Biochemist: Which surface of the target does this binder cover?

Structural biologist: A helical stretch and its neighbouring loops, where exposed hydrophobic side chains lie beside positively charged ones. The target is a lipocalin/cytosolic fatty-acid binding domain-containing protein from Cucujiformia. Every structure and binding outcome here is computed rather than measured.

Biochemist: The target sequence is: MVLIEGKYAHQKSENLDEYFKANGVPYIPRKMMCSTNPTVEISKSGDKWTITTTTMFRTVAYTFKLGEGYEEHMPGTVLKSTTTLEGDKLITVCVAPNGSETVRTYSFSDEGMILTYKHKESQQEAIRHFKRL

The starting 72-residue minibinder is: GLSEEEYNSPAKQRALAEFLKYMKVLKEKGVEFDPFNEKPWKIGKENPEMDDKLESGEVSLEEFLEFMKKNQ

Predicted starting complex, target first:
């Protein structure tokens, strides 16, 4: 059984710039996002999950029930997101107002967490590697 | 780290280095500038040609920041 709850520190990333570019993120915010080393905290209280991401710029937290939609706020848009638990993975599907879809997959192991990003339309993918604290 | 492909373009590497230099200066001066600030997103989305020129290095970060200031 893999432990999901905990704190995770960013170690390295792959292809983030091309992923964010395909997802329509302009140059300046894109480079700022690529330069961050986030800490991710995953916690559960009853049937509610909270994923909290902390960077040098801000802390953002989303609380949700599995399978129930919630809003993720991005500049100039609001995404409709749903997170499910499939085996030992958390999978978040985000849908923009224009129907564009992205998927984040949180995969857990004894070594830490791998966060995989996929932009459905372009098929671009990116990875962030986290060490468990 | 970044993949080798992400570092292979000289123009991208130069633009990234210049960007990080200015972001460090802005942060040291207490300028509120983060990846979720609407102004950089809006200006970049509304001006894709200028955003592309910034990325290629054709326009410097300093020039782009001045462009942003004029197009508030």
């Amino acid at each position: 059984m893999v432990l999901i709850e905990g704190k995770y520190a960013h170690q390295k990333s792959e292809n983030l710039d091309e992923y964010f570019k395909a997802n329509g993120v302009p140059y300046i915010p894109r480079k700022m996002m690529c330069s961050t080393n986030p800490t991710v905290e995953i916690s559960k209280s009853g049937d509610k999950w909270t994923i909290t991401t902390t960077t040098m710029f801000r802390t953002v937290a989303y609380t949700f029930k599995l399978g129930e939609g919630y809003e993720e706020h991005m500049p100039g848009t609001v995404l409709k997101s749903t997170t499910t638990l499939e085996g030992d993975k958390l999978i978040t599907v985000c849908v923009a107002p224009n129907g564009s879809e992205t998927v984040r997959t949180y995969s857990f192991s004894d070594e830490g967490m791998i966060l995989t990003y996929k932009h459905k339309e372009s098929q671009q993918e990116a990875i962030r590697h986290f060490k468990r604290l | 780290g970044l993949s080798e492909e992400e570092y292979n373009s000289p123009a991208k590497q130069r633009a990234l280095a210049e960007f990080l230099k200015y972001m460090k200066v802005l942060k040291e001066k207490g300028v509120e500038f983060d990846p979720f600030n609407e102004k950089p997103w809006k200006i970049g989305k509304e001006n894709p040609e200028m955003d592309d020129k910034l990325e290629s290095g054709e326009v410097s970060l300093e020039e782009f920041l001045e462009f942003m200031k004029k197009n508030q």

Does L2V make the binder stick better?

Structural biologist: No, predicted binding stays roughly where it was. The binder's Leu2, in the N-terminal loop, has no steady partner. Valine rests against the target's Lys12 and His129 without apparent benefit, so leucine stays.

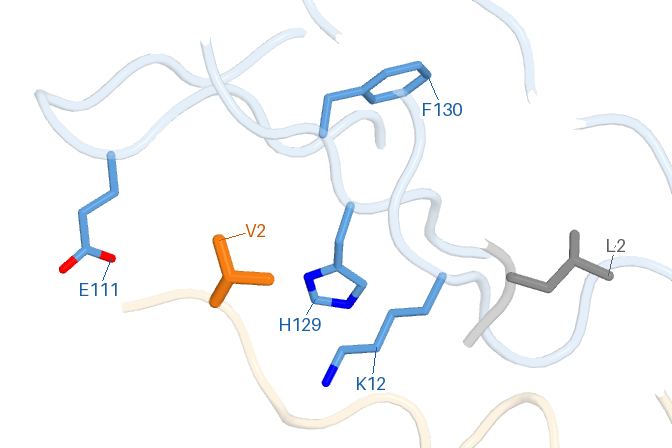
L2V near target Lys12 and His129, with the old binder overlaid on the new pose, the old side chain gray, the new one orange and target residues blue. In every panel, a dashed line is a polar contact in that particular model; the text follows the consensus of the predictions, so the two can differ.

Biochemist: Does F36L disrupt association with the target?

Structural biologist: No, modelled association is essentially unaffected. At this binder loop position, both side chains lie against the target's Arg58, Met74 and Pro75, suggesting that a smaller hydrophobic group can do the ring's job. Phenylalanine is retained.

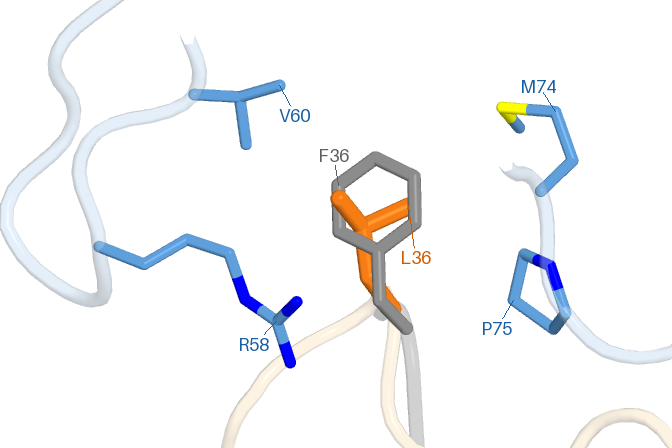
F36L with target Arg58, Met74 and Pro75.

Biochemist: Is G44A likely to make the binder stickier?

Structural biologist: Yes, it is predicted to be stickier. Gly44, in the binder's second helix, only grazes the target's Pro26, whereas alanine sits against it. The added methyl probably fills a gap and may steady the helix. The binder also shifts, bringing its first helix against the target's Cys34, Thr36 and Asn37. This mutant becomes the best design so far.

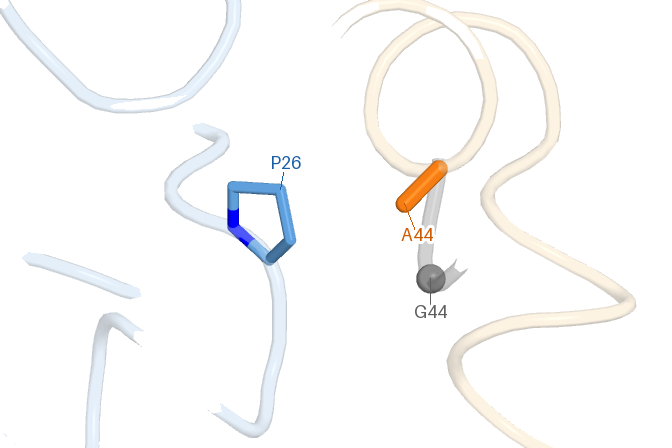
G44A beside target Pro26.

Biochemist: Does adding K45M leave affinity intact?

Structural biologist: Yes, computed affinity is intact. Lys45, in the binder's second helix, hydrogen-bonds to the target backbone at Asn23 and Gly24 and lies along Gly76 and Thr77. Methionine loses those bonds but keeps the packing and adds the target's Pro26, which may compensate. Lysine stays.

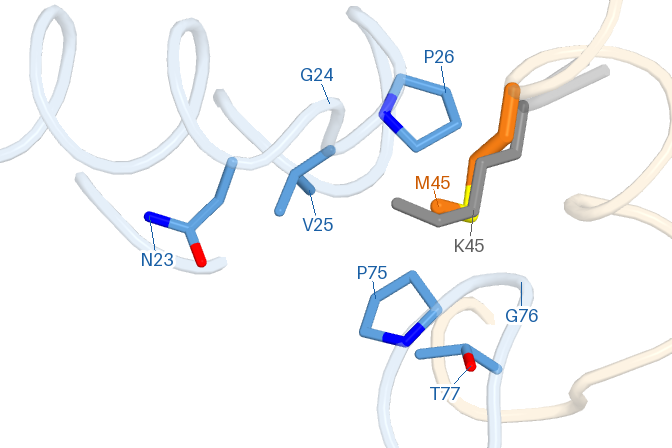
K45M among target Asn23, Gly24, Pro26, Gly76 and Thr77.

Biochemist: Would F19L together with D51E leave binding unaffected?

Structural biologist: No, binding is expected to drop. Phe19, in the binder's first helix, spans the target's Ile28, Lys31, Met32 and Phe57; leucine reaches only Met32. In the third helix, glutamate keeps aspartate's hydrogen bond to the backbone of target Tyr27 but stops packing against that residue. The binder shifts too. Either replacement could be responsible, and neither is kept.

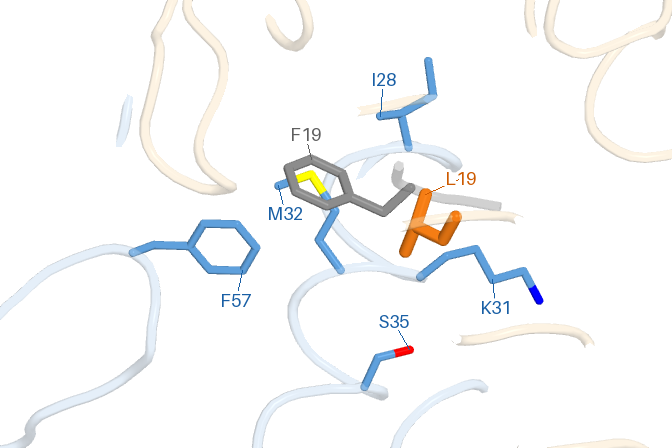
F19L with target Ile28, Lys31, Met32 and Phe57.

Biochemist: Does K12Q improve or worsen binding?

Structural biologist: It improves predicted binding. Lys12, in the binder's first helix, hydrogen-bonds to the target backbone at Cys34 and Thr36, but sits near the target's positive Arg128. Glutamine keeps the Thr36 bond and adds one to neighbouring Asn37. Removing repulsion while staying polar plausibly explains the gain, and K12Q is carried forward.

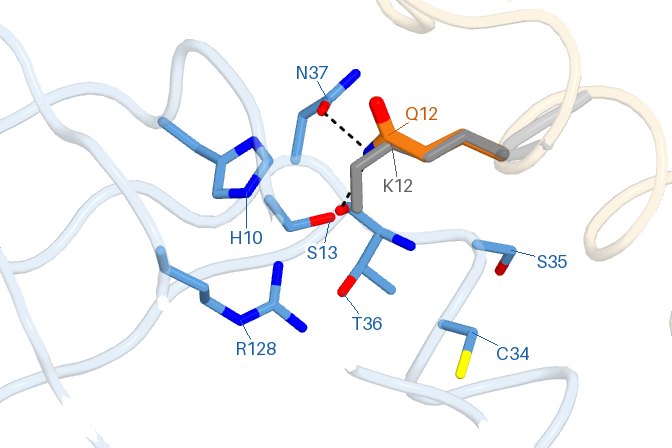
K12Q near target Cys34, Thr36, Asn37 and Arg128.

Biochemist: Does P40Y help the binder stick?

Structural biologist: No, it makes modelled binding worse, so proline stays. Neither side chain at this position in the binder's second helix steadily touches the target, so direct contacts don't explain it. The effect may be indirect: the binder moves, and its Phe19 leaves the target's Ile28.

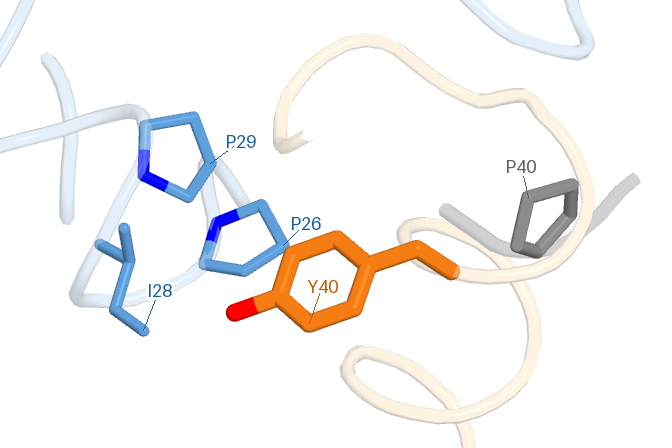
P40Y with target Pro26, Ile28 and Pro29.

Biochemist: Does E55V disrupt association?

Structural biologist: Yes, predicted association is severely disrupted. Glu55, in the binder's third helix, forms salt bridges with the target's Lys21 and Arg30 and leans on Tyr27. Valine keeps only the tyrosine contact, and the binder's Asp52 also loses its bridge to Lys21. This positive patch seems to need an acidic partner, so glutamate remains.

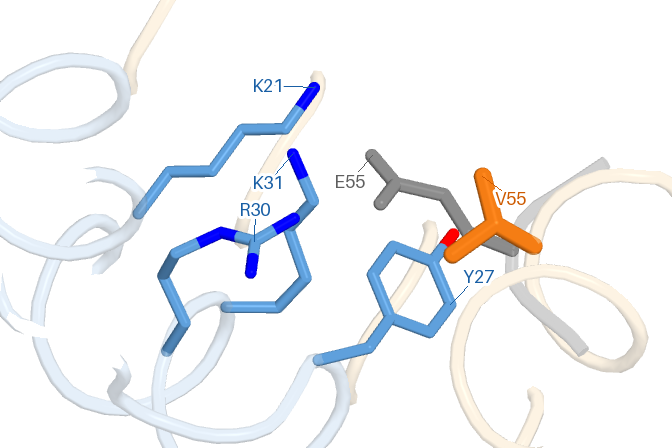
E55V with target Lys21, Tyr27 and Arg30.

Biochemist: Are E38D and L54Y together likely to make the binder stickier?

Structural biologist: Yes, the prediction is a stickier binder, and both join the best design so far. In its second helix, Glu38 touches the target's Val78, while the shorter aspartate hydrogen-bonds to the backbone of target Gly76. In its third helix, tyrosine covers the target's Tyr27 and Ile28 as leucine does, but offers a broad aromatic face. Their contributions cannot be separated.

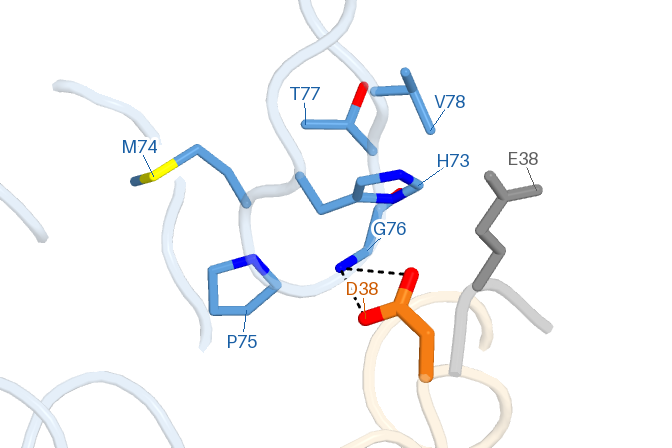
E38D beside target Gly76 and Val78.

Biochemist: Does L2W leave affinity intact?

Structural biologist: Yes, expected affinity holds. The binder's Leu2 now touches the target's Gln11, while tryptophan finds no lasting contact. As with valine, this loop position appears to matter little, and leucine stays.

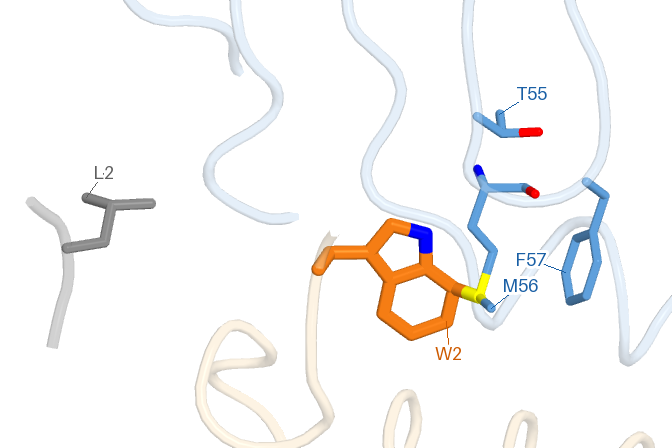
L2W with target Thr55, Met56 and Phe57, the old binder overlaid on the new pose.

Biochemist: Is it true that F36Y would leave binding unaffected?

Structural biologist: Yes, computed binding is essentially unaffected. The ring in the binder's loop still lies against the target's Arg58, and the new hydroxyl bonds to the backbone of target Thr59. That bond may only repay the cost of shedding water. The replacement is not kept.

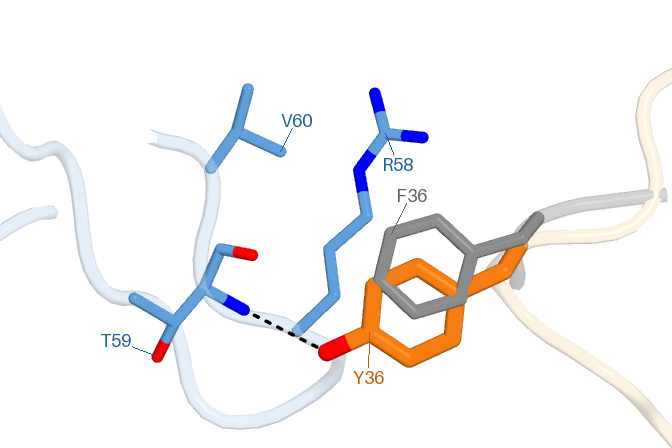
F36Y beside target Arg58, Thr59 and Val60.

Biochemist: Can you tell me whether E55Q improves or worsens binding?

Structural biologist: It worsens predicted binding. Glutamine still touches the target's Tyr27 and hydrogen-bonds to Arg30, but the salt bridges to Lys21 and Arg30 are gone. Since the shape hardly changes, the charge itself probably matters. The binder keeps Glu55.

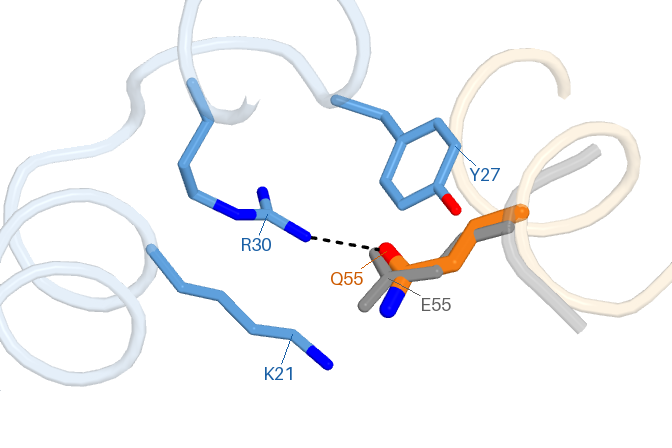
E55Q with target Lys21, Tyr27 and Arg30.

Biochemist: Does K45L make the binder stick better?

Structural biologist: No, modelled binding is far worse, and the mutant is dropped. Leucine settles on the target's Pro26, giving up lysine's bond to the Gly24 backbone and its contact with Gly76 and Thr77. The binder's Asp38 and Lys42 also lose hold of Gly76. Unlike methionine, branched leucine seems too short to reach that loop.

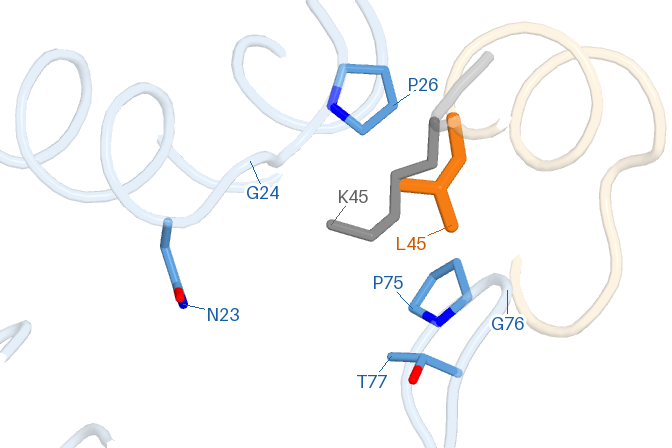
K45L among target Gly24, Pro26, Gly76 and Thr77.

Biochemist: Does F19N disrupt association?

Structural biologist: Yes, association is predicted to suffer greatly. Asparagine still meets the target's Met32 and Phe57 and hydrogen-bonds to Ser35, but loses Ile28 and Lys31, and the binder repositions. A small polar group is probably a poor substitute for a ring on this greasy surface. The binder keeps Phe19.

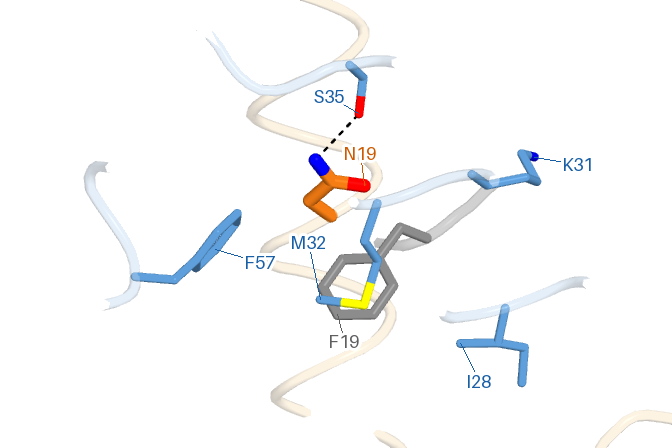
F19N with target Ile28, Lys31, Met32, Ser35 and Phe57.

Biochemist: Is K45Q likely to make the binder stickier?

Structural biologist: No, it is expected to be less sticky, so lysine stays. Glutamine merely brushes the target's Gly24, Pro26, Pro75 and Gly76. Methionine, tried in an earlier design, also lacks lysine's backbone bonding yet is tolerated, so lost packing against the target's Gly76 and Thr77 is the likelier cause.

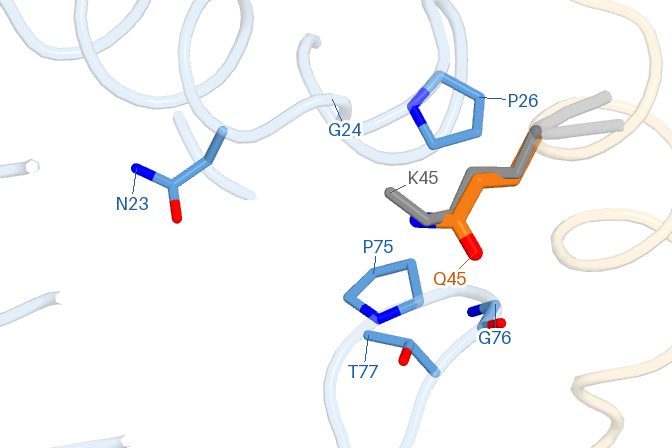
K45Q among target Gly24, Pro26, Pro75 and Gly76.

Biochemist: Does Y7N leave affinity intact?

Structural biologist: Yes, predicted affinity is about the same. Tyr7, in the binder's N-terminal loop, rests on the target's Asn37. Asparagine keeps that contact and adds hydrogen bonds with the target's His10 and Gln11. The contacts don't explain why this brings no gain, and tyrosine stays.

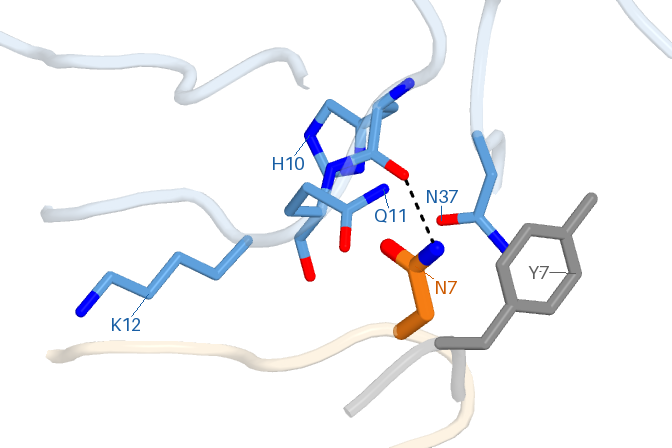
Y7N near target His10, Gln11 and Asn37.

Biochemist: Which design is best overall?

Structural biologist: The one carrying K12Q, E38D, G44A and L54Y. It is predicted to bind far better than the start, with a confidently modelled interface. Its sequence is: GLSEEEYNSPAQQRALAEFLKYMKVLKEKGVEFDPFNDKPWKIAKENPEMDDKYESGEVSLEEFLEFMKKNQ

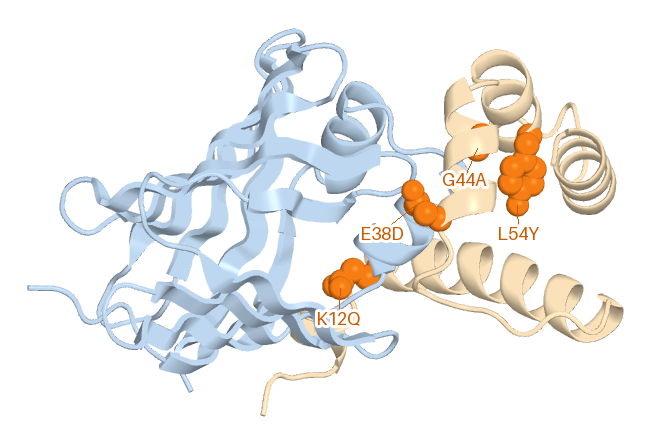
The final complex, target pale blue and binder pale orange, with side chains that differ from the start as orange spheres.

Biochemist: What does this target want from a binder?

Structural biologist: The predictions favor hydrophobic cover over the target's Pro26, Tyr27, Ile28 and Met32. The binder supplies a large ring at Phe19 and a small methyl at Ala44, alongside Trp41 and Tyr54, whose individual contributions are untested.

Around that patch, they favor an acid at binder position 55 facing the target's Lys21 and Arg30, a neutral hydrogen-bonding group at 12 near the target's Arg128, and a long side chain at 45 that packs along the target's Gly76 and Thr77. Replacements at binder positions 2, 7 and 36 make little difference. The predictions argue against shrinking residue 19, neutralizing 55, putting leucine or glutamine at 45, or trading the proline at 40 for tyrosine.